An arginine on a strand of Far upstream element-binding protein 1, a protein that binds single-stranded nucleic acids, marks this site by putting a positive charge beside a patch of glycines and nonpolar side chains. The binder is a helical minibinder of 93 residues. All structures and binding effects here are computed, not measured, and may be mistaken.

Target: GGTQLPPMHQQQRSVMTEEYKVPDGMVGFIIGRGGEQISRIQQESGCKIQIAPDSGGLPERSCMLTGTPESVQSAKRLLDQIVEKGRPAP

Starting binder: GKFKKLLKKMVKEMAEAGEKAKSYEEARKKLEEIAKRKGKGYVPSPEEKAKFFINHLDKEAGNMSPENALNFVVYMIKNQPEYVIKVLEKAAQ

A model of the two together, with the target as the first chain:
């Protein structure tokens, strides 16, 4: 049962960094008072979240998500939920 | 160096002031005063350098509501102090 070469995806449990963009006006809501909301997201996901210090003049601000692929996906889901809560209902 | 240590102390004082502020406007005033006072003796025109710093923060929080701007600025001071130090260094040039 040989593997001659590992497939490209067999080693996907290493730490990765992925850009996640949020509406710039929502950044403070994602952070929460005293940073308690962003801290909770990081703790629950196991993903490190670093908010870009500037938006570059764009309507969205980058967040760098660092962690295992599973932790990054968990953070994205939590962030999506929080952005949805801050948005007016359709 | 010695100036970098001053900036680290300035940022710690700013974090404390920001945590106590009840509004973004109050935080801005406190942060500007700290930057002006601590810059005295280290930079020419410390009032102008403090305003440069505050204008930078206003620019980066400009699309936010006042409450969100407060959360953002306090978070950056507490959790990304090296960014804030870089902005203060830039203001001091």
């Amino acid at each position: 049962g040989g593997t001659q070469l590992p497939p490209m995806h067999q080693q996907q449990r290493s730490v990765m960094t992925e850009e996640y963009k949020v509406p710039d006006g929502m950044v403070g809501f994602i952070i929460g008072r005293g940073g308690e909301q962003i801290s909770r997201i990081q703790q629950e996901s196991g993903c490190k979240i670093q908010i870009a210090p500037d938006s570059g003049g764009l309507p969205e601000r980058s967040c760098m998500l660092t962690g295992t692929p599973e932790s990054v996906q968990s953070a994205k889901r939590l962030l999506d939920q929080i952005v949805e809560k801050g948005r007016p209902a359709p | 160096g010695k100036f970098k240590k001053l900036l680290k102390k300035m940022v710690k004082e700013m974090a404390e002031a920001g945590e106590k502020a009840k509004s973004y406007e109050e935080a801005r005033k406190k942060l500007e005063e700290i930057a002006k006072r601590k810059g005295k003796g280290y930079v020419p025109s410390p009032e102008e350098k403090a305003k440069f710093f505050i204008n930078h923060l206003d620019k980066e929080a400009g699309n936010m509501s006042p409450e969100n701007a407060l959360n953002f600025v306090v978070y950056m001071i507490k959790n990304q102090p090296e960014y804030v130090i870089k902005v203060l260094e830039k203001a001091a040039q």

That arginine is target R61, which forms a salt bridge with binder E60. The binder's fourth helix lies across target G28, F29 and I31. Each mutant is compared with the parent sequence, the best design so far.

## Mutant 1: positions 78 and 80

K to L at position 78 and Q to Y at position 80 make the modelled interaction much weaker. Binder K78 has no steady target contact, while Q80, in a loop, hydrogen-bonds to the backbone of target I51. Tyrosine may be too bulky to keep that bond, but the mutant has no reliable placement on the target, and the two effects cannot be separated.

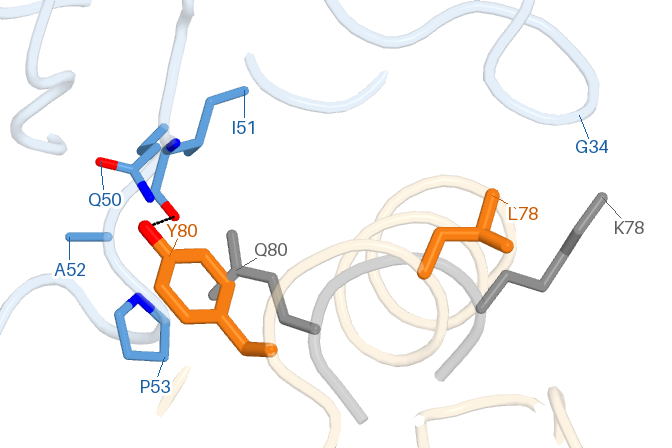
Q to Y at position 80 and K to L at position 78 near target Q50, I51 and P53, with old side chains gray, new ones orange and target residues blue. Throughout, dashed lines are the polar contacts of just the one model drawn; the discussion ignores those that don't recur across predictions.

## Mutant 2: position 68

With N to Y at position 68, the binder is far less likely to bind, by the model. Its N68, on the fourth helix, hydrogen-bonds to the backbone of target G25 and F29 and rests against G28 and F29. A ring cannot reproduce that amide's bonding, though no dependable complex emerges to show what it does instead.

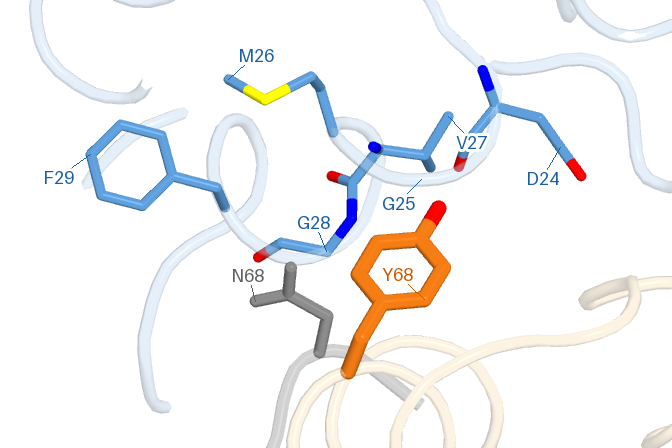
N to Y at position 68, overlaid on the parent's pose, near target G25, G28 and F29.

## Mutant 3: position 38

Changing K to L at position 38 strengthens the modelled interaction. Neither residue steadily touches the target from this spot on the second helix, so contacts do not explain the gain. Leucine may help the binder's own packing. L38 joins the parent sequence.

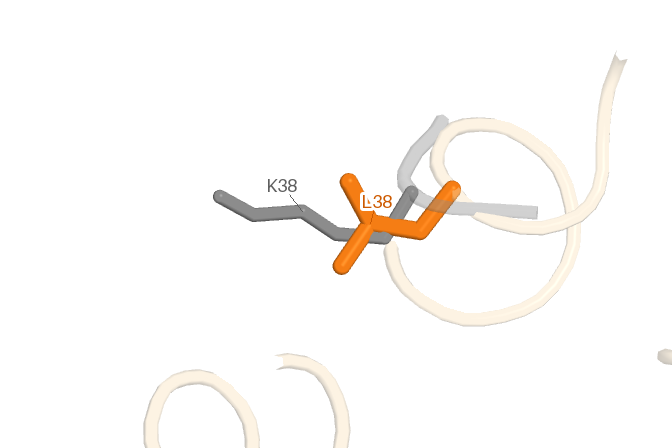
K to L at position 38, with no target residue close enough to draw.

## Mutant 4: position 68

N to Y at position 68, now alongside L38, leaves the modelled interaction much weaker. The asparagine's bonds to the target backbone are given up, and again the model cannot settle on a bound arrangement.

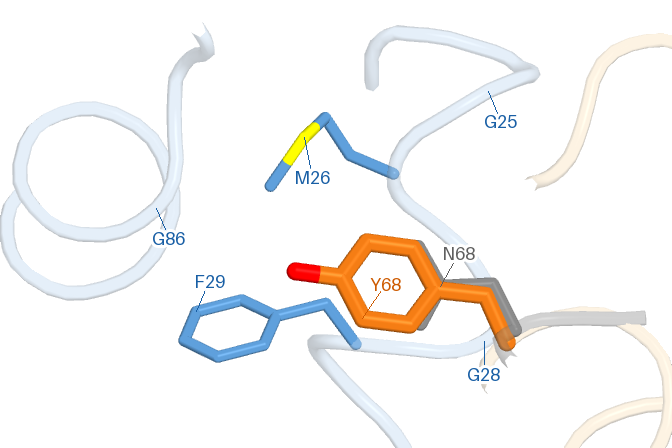
N to Y at position 68 near target G25, G28 and F29.

## Mutant 5: positions 45 and 68

S to N at position 45 together with N to Y at position 68 makes the binder far more likely to bind, by the model. Y68 loses the backbone hydrogen bonds but lies against target G28 and F29, a plausible fit because glycine leaves a flat surface for a ring.

This mutant differs from the previous one only by N45, so that replacement makes the difference when Y68 is present. Contacts do not say why, as neither serine nor asparagine in this loop steadily meets the target. Both replacements enter the parent sequence.

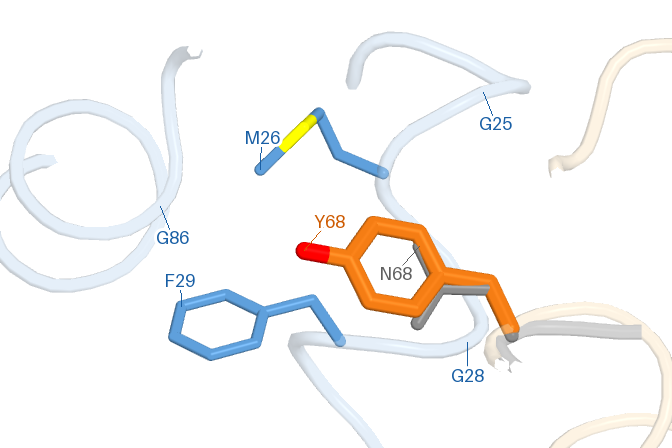
N to Y at position 68 near target G25, G28 and F29.

## Mutant 6: position 85

The replacement I to V at position 85 weakens the modelled interaction. Neither side chain on this fifth helix has a lasting target contact. Valine is one carbon smaller and may support the binder's fold less well.

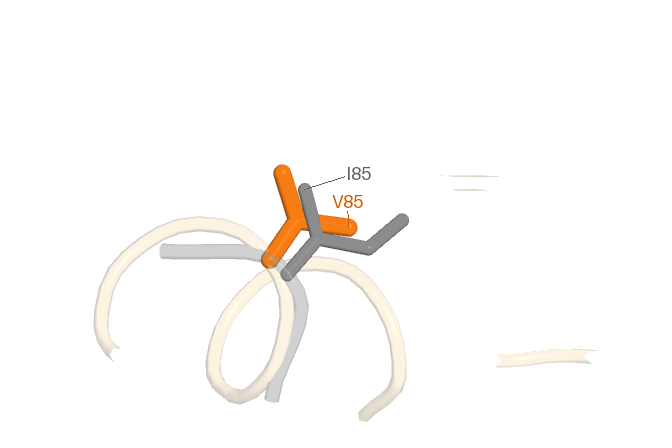
I to V at position 85, with no target residue close enough to draw.

## Mutant 7: positions 67 and 72

After E to R at position 67 and F to W at position 72, binding is far less likely, by the model. In the parent, E67 only grazes target R33, while F72 nestles against target V27, I31 and R61. Arginine could repel R33 and tryptophan could crowd the F72 site, but the mutant's position is too uncertain to tell.

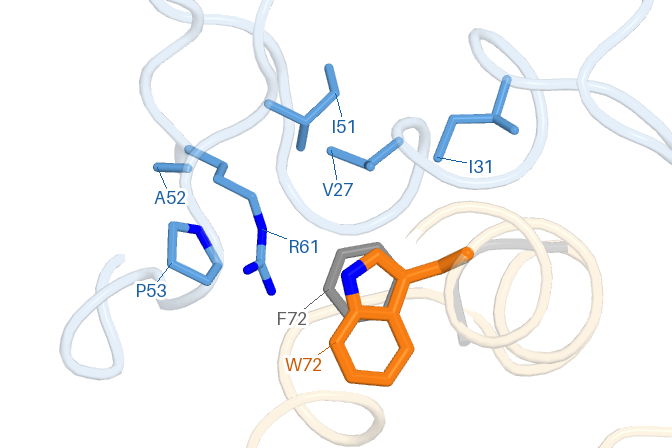
F to W at position 72, overlaid on the parent's pose, near target V27, I31 and R61.

## Mutant 8: positions 75 and 80

Combining Y to L at position 75 with Q to N at position 80 weakens the modelled interaction greatly. Binder Y75 covers target I31 and I38, and Q80 reaches the backbone of target I51. Both new side chains are shorter and may fall short of these partners. No trustworthy complex results, and either could be responsible.

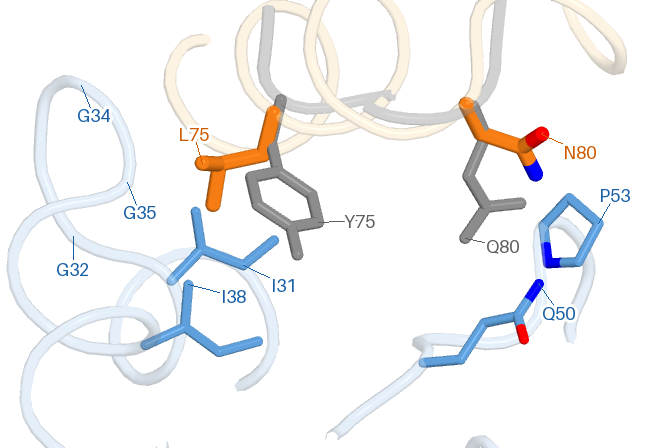
Y to L at position 75 and Q to N at position 80, overlaid on the parent's pose, near target I31, I38 and Q50.

## Mutant 9: position 40

K to E at position 40 makes the design far less likely to bind, by the model. This loop lysine has no regular target partner, yet reversing its charge leaves the binder without a definite placement. The contacts offer no explanation.

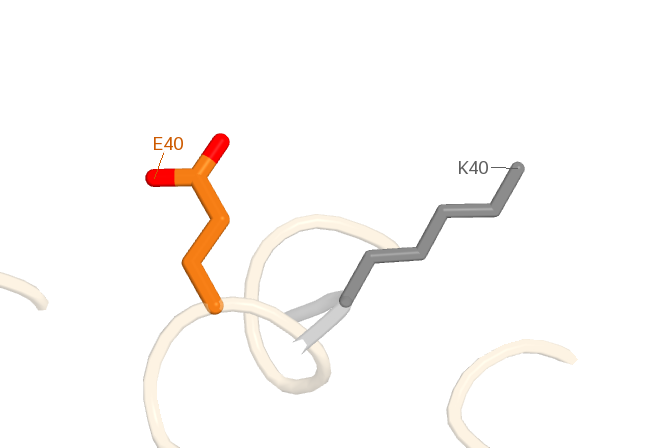
K to E at position 40, overlaid on the parent's pose, with no target residue close enough to draw.

## Mutant 10: position 67

When the replacement is E to K at position 67, the modelled interaction gets much weaker. Binder E67 hardly meets target R33, but opposite charges attract at a distance. Lysine may turn that attraction into repulsion, although no convincing complex is available to confirm it.

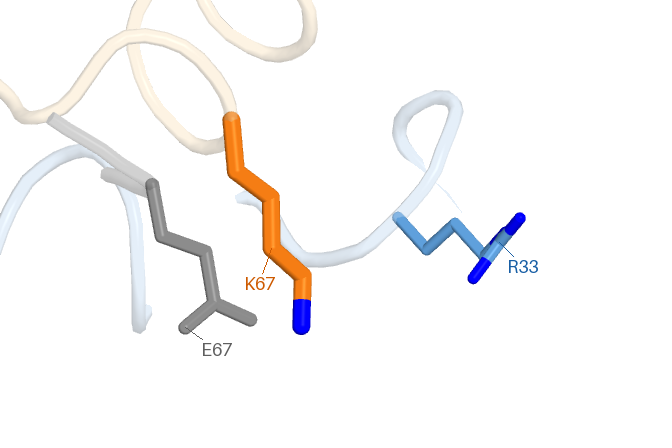
E to K at position 67 near target R33.

## Mutant 11: positions 45 and 60

N to S at position 45 plus E to R at position 60 gives a much weaker modelled interaction. Binder E60, on the third helix, sits near the like charge of target D54, but it pairs with R61 and hydrogen-bonds to the backbone of S55. R60 gains a salt bridge with D54 and keeps its own backbone bond to R61, while losing the R61 salt bridge and the S55 bond. Binder Y75 also gains contact with target I51.

The charge swap cannot take all the blame, since restoring S45 recreates the pairing with Y68 that fares poorly in mutant 4.

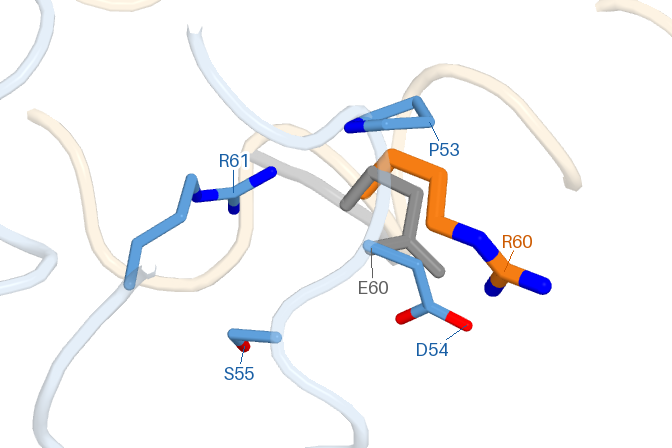
E to R at position 60 near target D54, S55 and R61.

## Mutant 12: positions 67 and 72

With E to D at position 67 and F to W at position 72, the model finds binding far less likely. The shorter D67 has no steady contact with target R33. W72 keeps target I31 but loses V27 and R61. Elsewhere, binder E60 loses its bond to target S55, and binder N63 no longer packs against target D24. The larger ring may displace the binder, though neither replacement is tested alone.

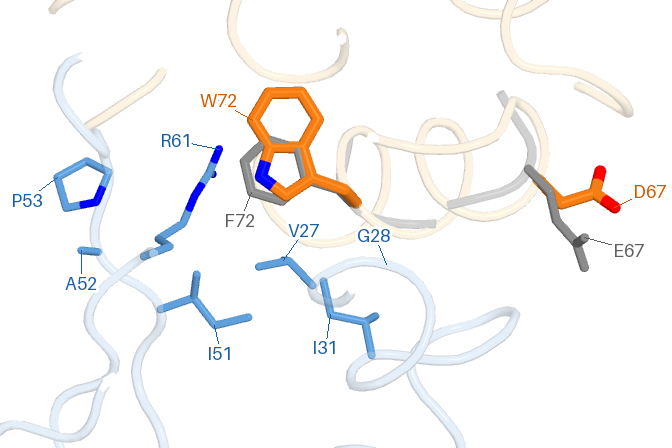
F to W at position 72 and E to D at position 67, with target V27, I31 and R61.

## Mutant 13: position 75

The modelled interaction gets much weaker with Y to I at position 75. Tyrosine lies across target I31 and I38, whereas the mutant finds no reliable fit. Isoleucine is nonpolar too, but probably lacks the ring's reach and breadth.

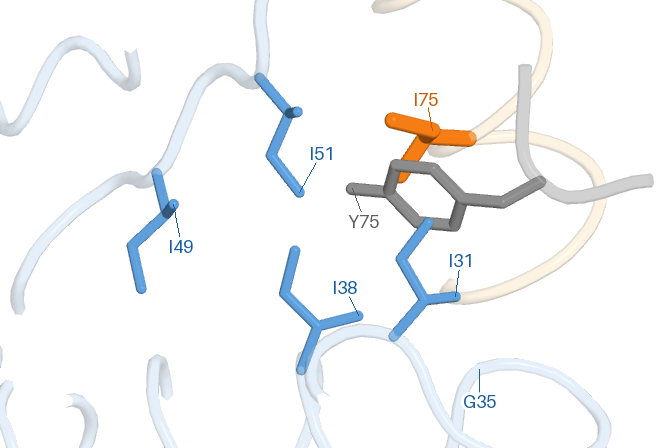
Y to I at position 75 near target I31 and I38.

## Mutant 14: positions 60 and 83

E to F at position 60 and Y to L at position 83 leave the binder far less likely to bind, by the model. Phenylalanine cannot form a salt bridge with target R61. Leucine removes the ring that rests on target P53, and aromatic rings often pack well on proline. With the bound geometry unresolved, either loss could matter.

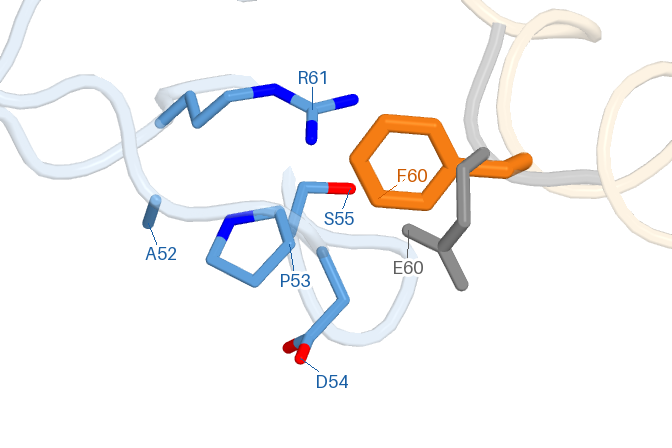
E to F at position 60, overlaid on the parent's pose, near target D54, S55 and R61.

## Mutant 15: position 75

On its own, Y to L at position 75 greatly weakens the modelled interaction. No well-defined complex replaces the tyrosine's packing on target I31 and I38, so this replacement could alone account for mutant 8. Leucine suits helices better than isoleucine does, which suggests that the missing ring is the shared problem.

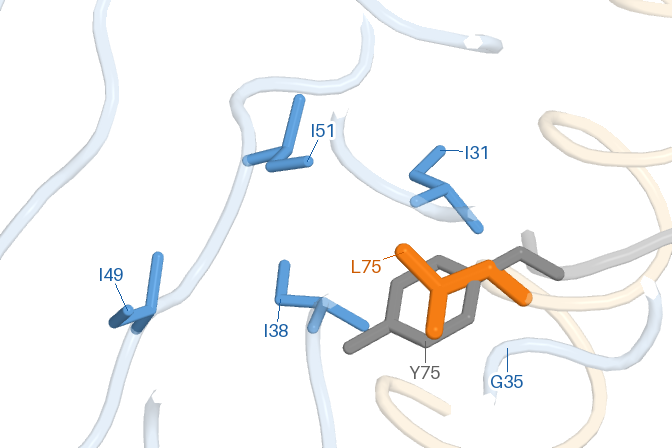
Y to L at position 75 near target I31 and I38.

## Mutant 16: position 63

Binding becomes far less likely, by the model, with N to V at position 63. In its loop, binder N63 both touches and hydrogen-bonds to target D24. Valine keeps the touch but cannot make the bond, probably leaving the carboxylate poorly satisfied. A new contact between binder Q80 and target Q50 does not compensate.

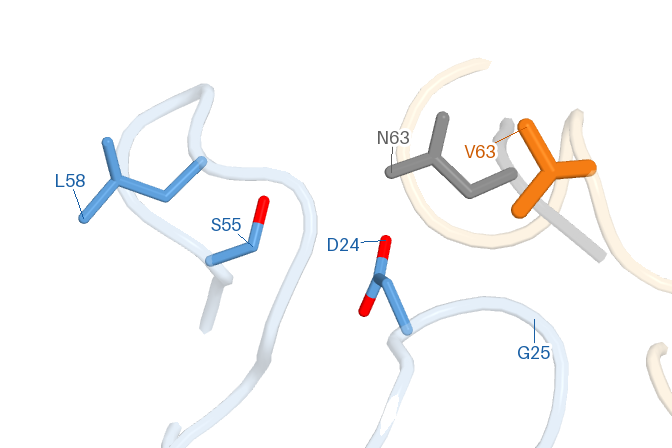
N to V at position 63 near target D24 and G25.

## What this target wants

The best design is mutant 5, which carries L38, N45 and Y68. It has a confidently modelled interface and is predicted to be far more likely to bind than the starting binder.

Final binder: GKFKKLLKKMVKEMAEAGEKAKSYEEARKKLEEIAKRLGKGYVPNPEEKAKFFINHLDKEAGNMSPEYALNFVVYMIKNQPEYVIKVLEKAAQ

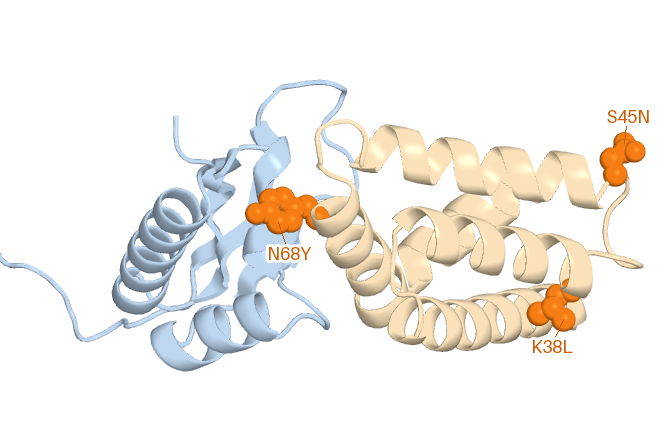
The final complex, with the target pale blue, the binder pale orange and side chains that differ from the start as orange spheres.

The predictions favor an aromatic center on the binder's fourth helix: Y75 over target I31 and I38, F72 against V27, I31 and R61, and Y68 on G28 and F29, provided N45 accompanies it. Around this center they favor polar partners: N63 for target D24, E67 near R33 and, on less direct evidence, E60 for R61 and S55 and Q80 for the I51 backbone. Binder M64, N71 and M76 also contact the target but are untested, and Y83 on target P53 is never changed alone.

The predictions argue against leucine or isoleucine at 75, valine at 63, a positive charge at 67 and, less certainly, tryptophan at 72. Away from the interface, they favor L38, K40 and I85, so a position with no target contact is not necessarily free to change.